Engineer: The target is large ribosomal subunit protein uL22: MSKAIIKFVRLSPTKARLIAREVQGMNAELALASLQFMPNRGAKFIANAISSAVANGGFEPEEVVVSSCRVDAGPVLKRFRPRARGTASKIRKPTSHVMVEVSKAQKKEA

The starting nanobody, numbered sequentially along its chain, is: EVQLVESGGGLVQAGGSLRLSCVASGIGANLNYMAWYRQPPGNERDWVATIYKDTVAYADSVKGRFTVSRDNAKNTLYLQMNSLEPEDTATYYCWDFINKIWGQGTLVTVSS

Structure prediction before any mutation:
């Protein structure tokens, strides 16, 4: 079993959890391939977390499954964007903490 | 199109055994990239086990009690569940990772 945590991901916990549920139970090779072609930024962050978990355990991706992908809410970042007439508006940017666990798969008897 | 149909659910006493089946049909169906998930009443769906090519992995909560197997001639994925506990009560689903298709689910109830 091996873990990786990526903190302060610029993605809302709700959006991160949707991706996290999609990859839970996937073999890491398939998960990484699938996330590579998803059109959203959240997929890249989750893929990096999976890659880190695989590397931390010294595994090859095909040897492991994503046994857990958990998302905790992180801080909400405040940003200001210029608006007309010199005003600025406050924009809230949610963040997430993503923890990925991978577990070694066992060879099935033929 | 690929379709998955689960069966074999039912009521069983704690300590008992049950075997679930998931029959895959349709063009493109194969059993190399499949998983079992379960959804306890009122809770989120949990991962149970995955077959990926020649490998299998289990969630810690079922390891040693549940066994996944397949019969490619019948296009059927099995989940053998032994030493069942009330906490195993859930609707069990099979999932195809390639075709992204769920089955309809089969209810397993484990009584004490």
């Amino acid at each position: 079993m091996s873990k990786a945590i990526i903190k302060f991901v610029r993605l809302s916990p709700t959006k991160a959890r949707l991706i996290a549920r999609e990859v839970q139970g996937m073999n890491a090779e398939l998960a990484l391939a699938s996330l590579q072609f998803m059109p959203n930024r959240g997929a890249k962050f989750i893929a990096n977390a999976i890659s880190s978990a695989v590397a931390n355990g010294g595994f090859e991706p095909e040897e492991v499954v994503v046994s857990s992908c958990r998302v905790d809410a992180g801080p909400v970042l405040k940003r200001f964007r210029p608006r007309a007439r010199g005003t600025a508006s406050k924009i809230r940017k949610p963040t997430s903490h993503v923890m990925v666990e991978v577990s070694k798969a066992q060879k099935k008897e033929a | 199109e690929v379709q998955l149909v689960e069966s074999g659910g039912g009521l069983v006493q704690a300590g008992g055994s049950l075997r679930l089946s998931c029959v895959a049909s349709g063009i493109g169906a194969n059993l190399n990239y499949m998983a079992w998930y379960r959804q306890p009443p009122g809770n989120e769906r949990d991962w149970v086990a995955t077959i990926y090519k020649d490998t299998v992995a289990y969630a810690d909560s079922v390891k040693g009690r549940f066994t996944v197997s397949r019969d490619n001639a019948k296009n059927t994925l099995y989940l053998q569940m032994n030493s069942l506990e009330p906490e195993d009560t859930a609707t069990y689903y099979c999932w195809d990772f390639i075709n992204k298709i769920w089955g309809q689910g089969t209810l397993v109830t484990v009584s004490s």

Analyst: All structures and binding outcomes here are computed, not measured.

Engineer: What does Y52F+V56I+F97I do? In the binder's CDR2, Y52 touches target N27 and L30 and hydrogen-bonds to E29, while V56 pairs backbones with target Q106 and touches K108. In CDR3, F97 rests on target G25, M26 and L30.

Analyst: Predicted affinity is far lower, and no reliable pose emerges. Phenylalanine lacks tyrosine's hydrogen-bonding hydroxyl, but any of these changes could be responsible.

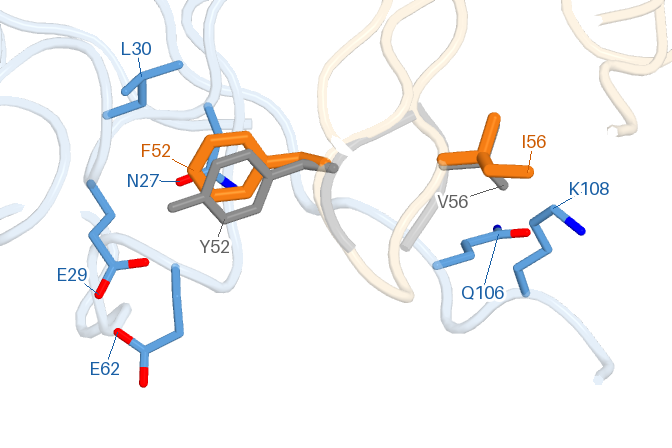
Y52F+V56I overlaid on the earlier pose, with old side chains gray, new ones orange and target residues, including E29 and K108, blue. Only one of the repeated predictions is pictured each time, with dashes for its possible hydrogen bonds; the text follows the consensus of the predictions, so the two can differ.

Engineer: And I51N+F97I+I98T? Besides replacing F97, it alters I51, which touches target K108, and CDR3's I98, which has no steady partner.

Analyst: It is predicted to weaken binding greatly. The binder's placement is uncertain, perhaps because all three changes shed nonpolar surface.

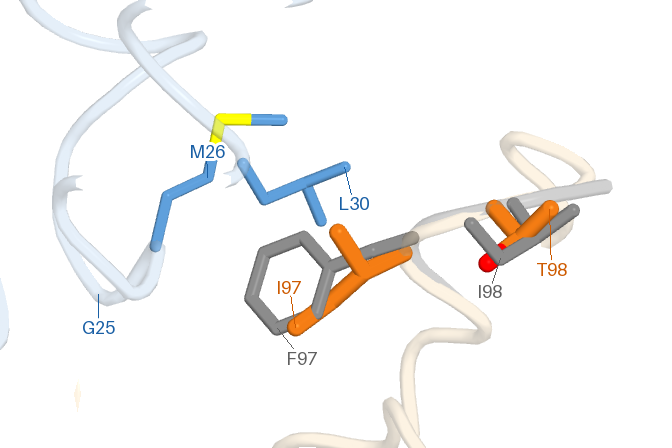
F97I+I98T overlaid on the earlier pose, near target G25, M26 and L30.

Engineer: What about Y52Q+D54W+V56K? Binder D54 shares a backbone hydrogen bond with target K108.

Analyst: This candidate is expected to reduce affinity sharply. No dependable pose shows why, though the new lysine might repel target K108.

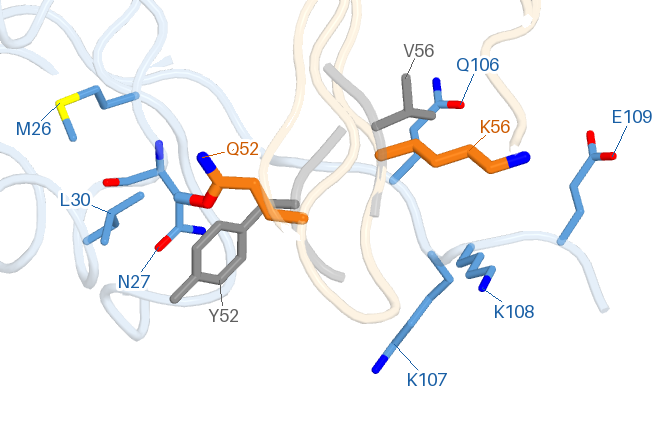
Y52Q+V56K beside target N27, L30, Q106 and K108.

Engineer: Y52L+A57I replaces the ring beside target N27 and enlarges A57, which lies against target V65 and A105. How does it fare?

Analyst: Predicted affinity is much lower, with the complex unresolved. Isoleucine may crowd a space suited to alanine, and leucine's side chain cannot hydrogen-bond.

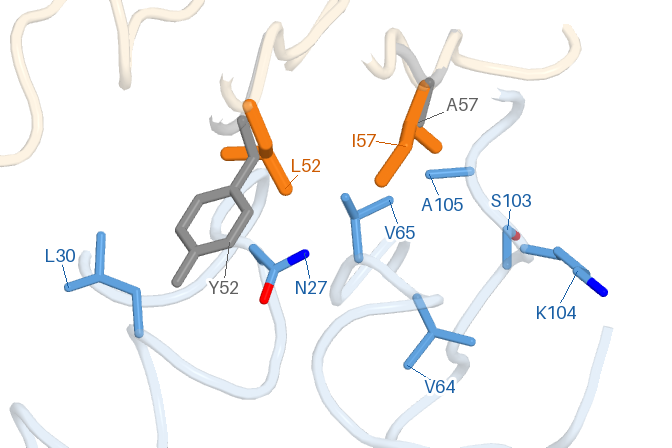
Y52L+A57I overlaid on the earlier pose, near target N27, V65 and A105.

Engineer: And N32D+T55G+F97Y? CDR1's N32 has no lasting contact, T55 touches target A105, and F97 covers target M26.

Analyst: Binding is predicted to weaken severely, and no clear arrangement appears. Glycine could loosen CDR2, or tyrosine's hydroxyl could suit the nonpolar patch poorly.

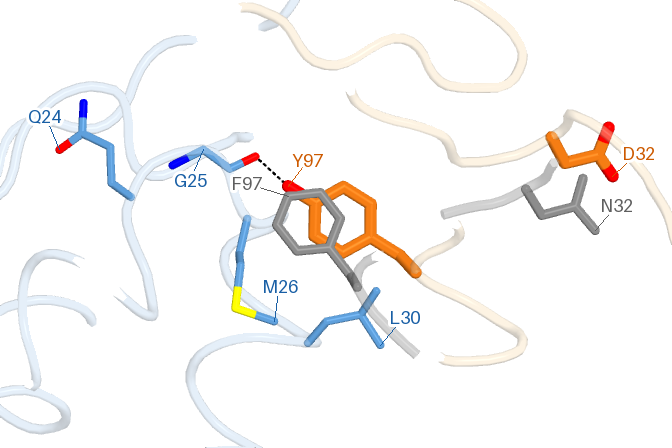
F97Y+N32D with target Q24, G25, M26 and L30.

Engineer: T55R+V56L+K100N alters the neighbors of target A105 and Q106, plus CDR3's K100, which lacks a steady partner. What happens?

Analyst: It is expected to reduce affinity greatly. The pose is uncertain, but arginine may be unwelcome near target K107 and K108.

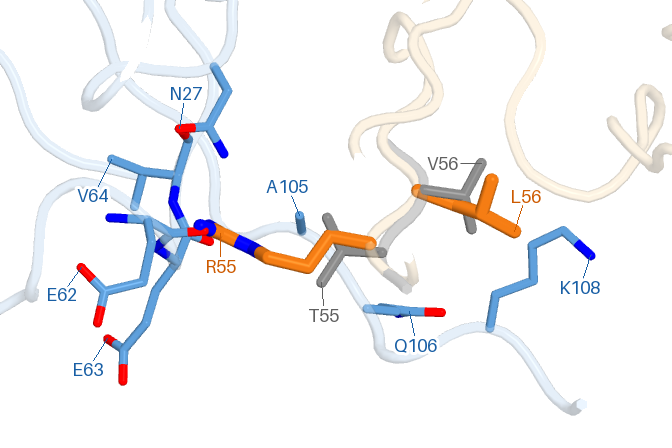
T55R+V56L overlaid on the earlier pose, near target E63, A105 and K108.

Engineer: What of D54P+V56N+F97W, which replaces the backbone partners of target K108 and Q106 and enlarges the ring on M26?

Analyst: Predicted affinity is far lower, without a settled pose. Proline restricts the backbone and lacks an amide hydrogen, so it could disrupt the pairing. Tryptophan may also be too bulky.

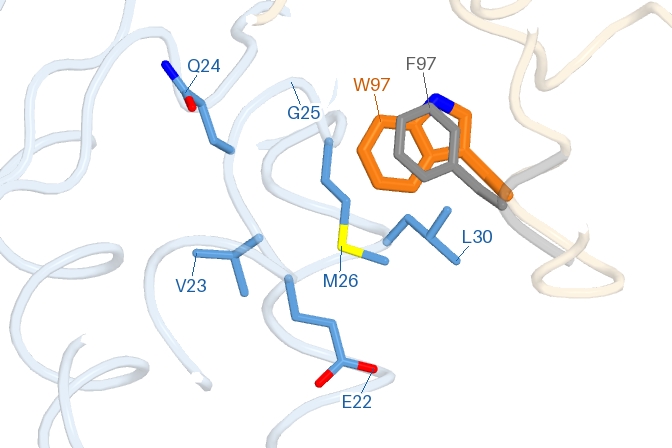
F97W overlaid on the earlier pose, near target G25, M26 and L30.

Engineer: Y52S+D54E+F97N removes both rings touching target L30 and lengthens the acid beside K108. The result?

Analyst: It is predicted to weaken binding markedly. No trustworthy complex emerges, and small polar side chains probably cannot replace the rings' broad contact.

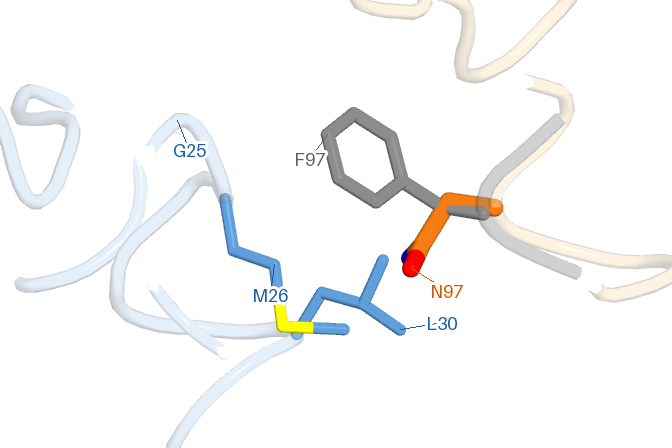
F97N overlaid on the earlier pose, near target G25, M26 and L30.

Engineer: And T50A+T55I+V56L? In CDR2, T50 hydrogen-bonds to the backbone of target G25 and touches V65.

Analyst: Predicted affinity is much lower, and the placement is unclear. Losing T50's hydroxyl may matter, though no variant isolates it.

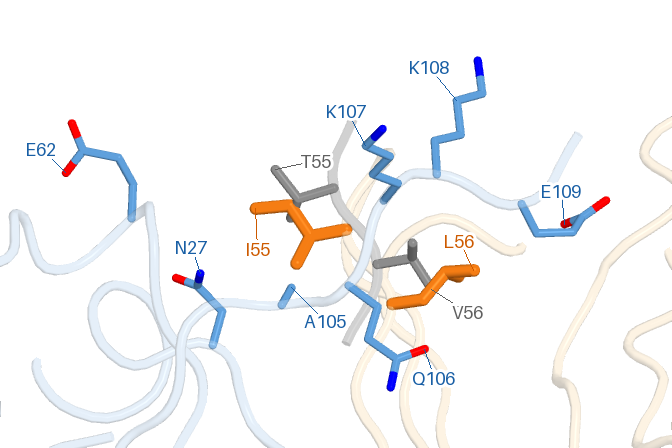
T55I+V56L beside target A105, Q106, K107 and K108.

Engineer: Y52H+V56D changes the partner of target E29 and the valine against K108. How does that compare?

Analyst: It is expected to enhance affinity and becomes the working design. H52 keeps the target N27 contact and E29 hydrogen bond but leaves L30, while binder T50 loses target V65. D56 still pairs with target Q106 and touches K108. Its negative charge plausibly suits that lysine, but the two changes cannot be separated.

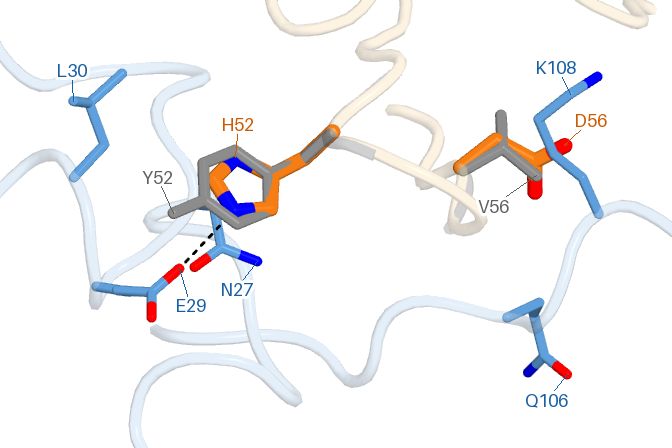
Y52H+V56D beside target N27, E29, Q106 and K108.

Engineer: From there, what does H52Y+D56T do to those partners of target E29 and Q106?

Analyst: Predicted affinity is far lower, with no reliable pose. This is the starting design with only V56T, so threonine appears unsuitable there. Lost charge cannot be the whole explanation, since valine supports a pose.

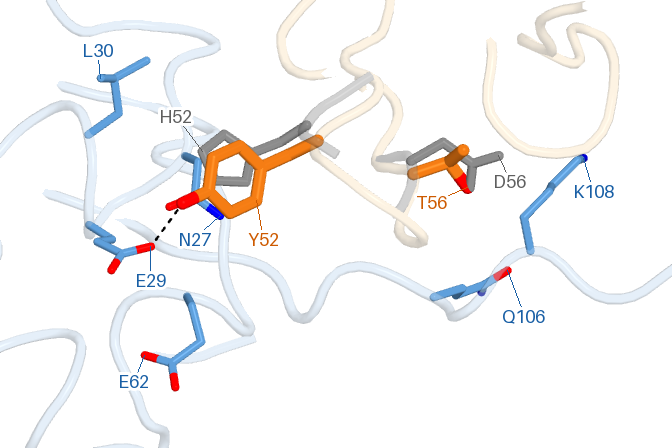
H52Y+D56T beside target N27, E29, Q106 and K108.

Engineer: And I51Y+D54S+F97R? I51 touches target K108, D54 pairs with it and now touches K107, and F97 still covers target M26.

Analyst: Binding is predicted to weaken greatly. The geometry is uncertain, though arginine's charge seems a poor match for F97's nonpolar site.

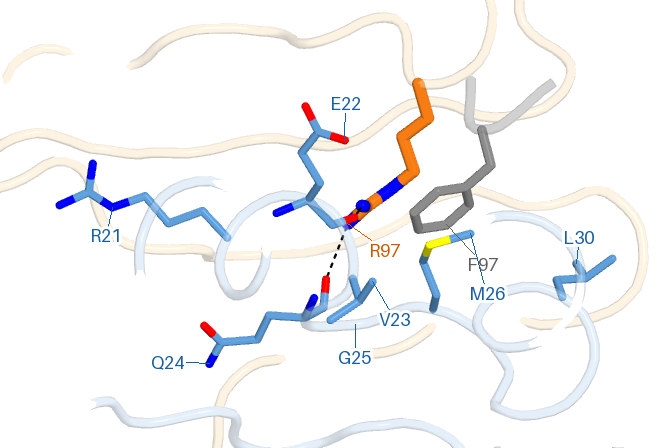
F97R beside target E22, G25, M26 and L30.

Engineer: What about T50H+T55I+D56G? T50 bonds to target G25, while T55 and D56 both meet target Q106.

Analyst: This is expected to reduce affinity steeply, and it yields no convincing pose. Histidine may crowd the target backbone, while glycine removes a charge and adds flexibility.

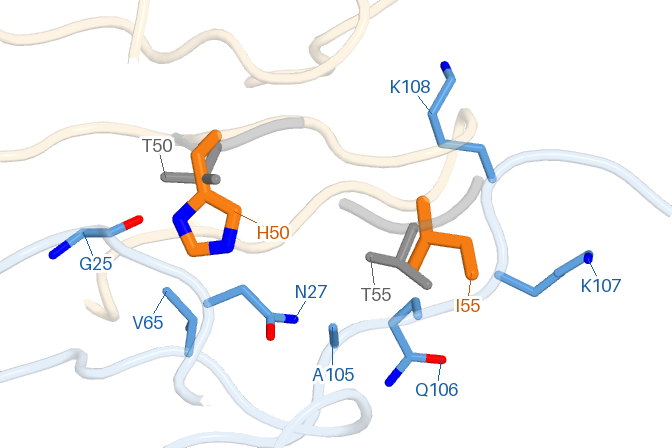
T55I+T50H overlaid on the earlier pose, near target G25, V65 and Q106.

Engineer: H52Y+D56V+F97Y restores the original partners of target E29 and Q106 and adds a hydroxyl to the ring on M26. What follows?

Analyst: Predicted affinity is much lower than the working design's. Only F97Y separates this candidate from the start, yet the defined pose disappears, suggesting the hydroxyl is poorly accommodated.

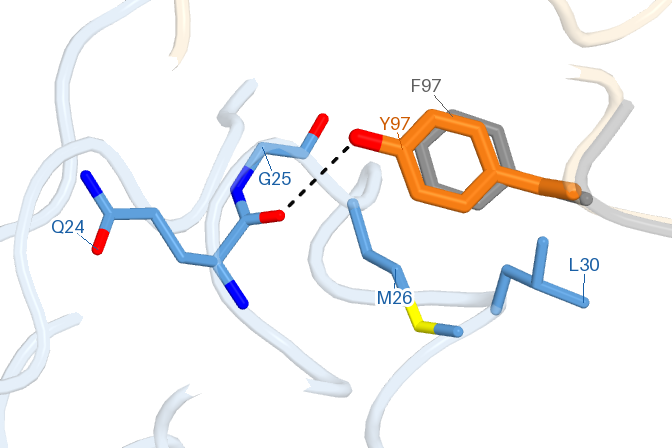
F97Y beside target Q24, G25, M26 and L30.

Engineer: And H52T+T55R+F97Y, at positions touching target N27, Q106 and M26 respectively?

Analyst: It is predicted to weaken binding substantially, leaving the placement unresolved. F97Y is again suspect, and threonine may be too short to reach target E29.

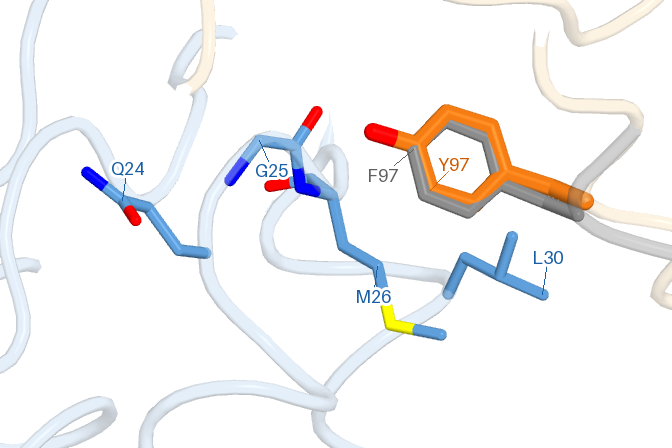
F97Y overlaid on the earlier pose, near target G25, M26 and L30.

Engineer: What about N30S+H52Y+T55W? CDR1's N30 has no steady contact, H52 meets target N27 and E29, and T55 touches target Q106.

Analyst: Predicted affinity is higher, making this the working design. W55 spreads across target E63, A105, Q106 and K107. Y52 hydrogen-bonds to target N27 and the E62 backbone, and touches V65 and A105. S30 remains unengaged. Binder K53 gains a salt bridge to target E62, and binder Y33 meets target L30 as F97 leaves it. Tryptophan's broad ring and tyrosine's new contacts probably help, but neither is isolated.

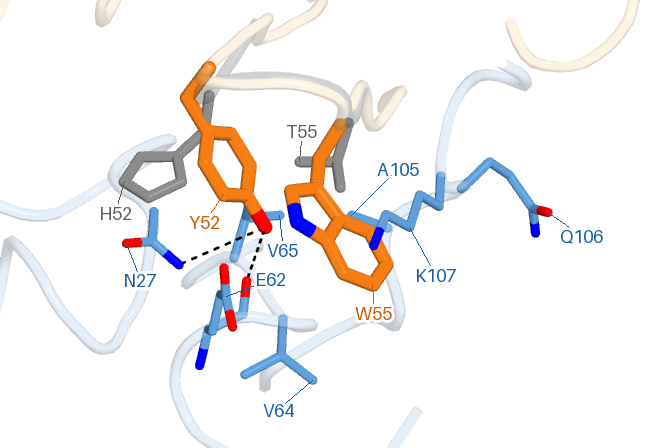
T55W+H52Y beside target N27, E62, V65, A105, Q106 and K107.

Engineer: And T50Q+W55D, replacing the partner of target G25 and that broad ring?

Analyst: It is expected to reduce affinity sharply. No dependable pose remains. Aspartate offers much less surface and might repel target E63, while glutamine may be too long for T50's hydrogen bond.

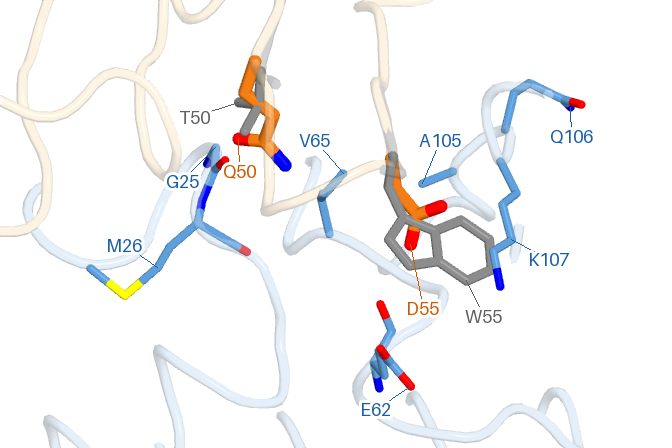
W55D+T50Q overlaid on the earlier pose, near target G25, E62, A105 and Q106.

Engineer: Which design comes out best overall?

Analyst: The one carrying N30S+T55W+V56D, with Y52 restored. Its pose is modelled with confidence, and its predicted affinity is far higher than the start's: EVQLVESGGGLVQAGGSLRLSCVASGIGASLNYMAWYRQPPGNERDWVATIYKDWDAYADSVKGRFTVSRDNAKNTLYLQMNSLEPEDTATYYCWDFINKIWGQGTLVTVSS

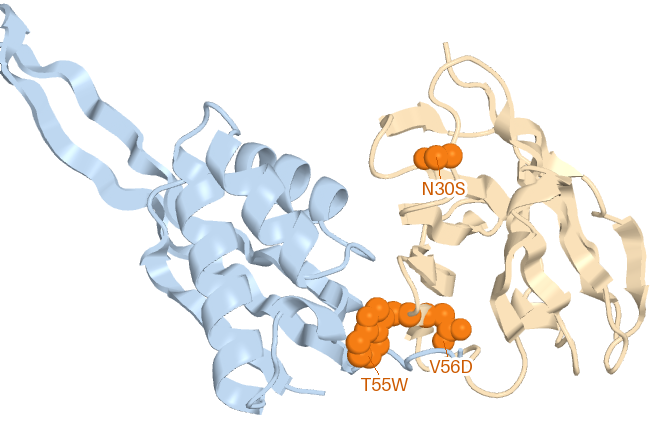
The whole final complex, with the target pale blue, the binder pale orange and the N30S+T55W+V56D side chains as orange spheres.

Engineer: What does this target want from a binder?

Analyst: The predictions favor a CDR2 that pairs backbones with the target's Q106–K108 loop through D54 and D56, with D56 also forming a salt bridge to target K108 in the final design. They favor a broad aromatic at binder position 55, a hydrogen-bonding ring at 52, a positive K53 for target E29 and E62, and small residues at 50 and 57.

Around that core, framework Y37 bonds to the backbone of target Q24, framework W47 covers target G25 and V65, and F97 sets a nonpolar ring on target G25 and M26. Binder Y33 and I98 cover target L30, and binder K100 pairs with target E22.

The clearest changes to avoid are F97Y and threonine at 56. The predictions also lean against other F97 replacements, nonaromatic residues at 52, and replacing T50 or D54, though those lessons rest on combined changes.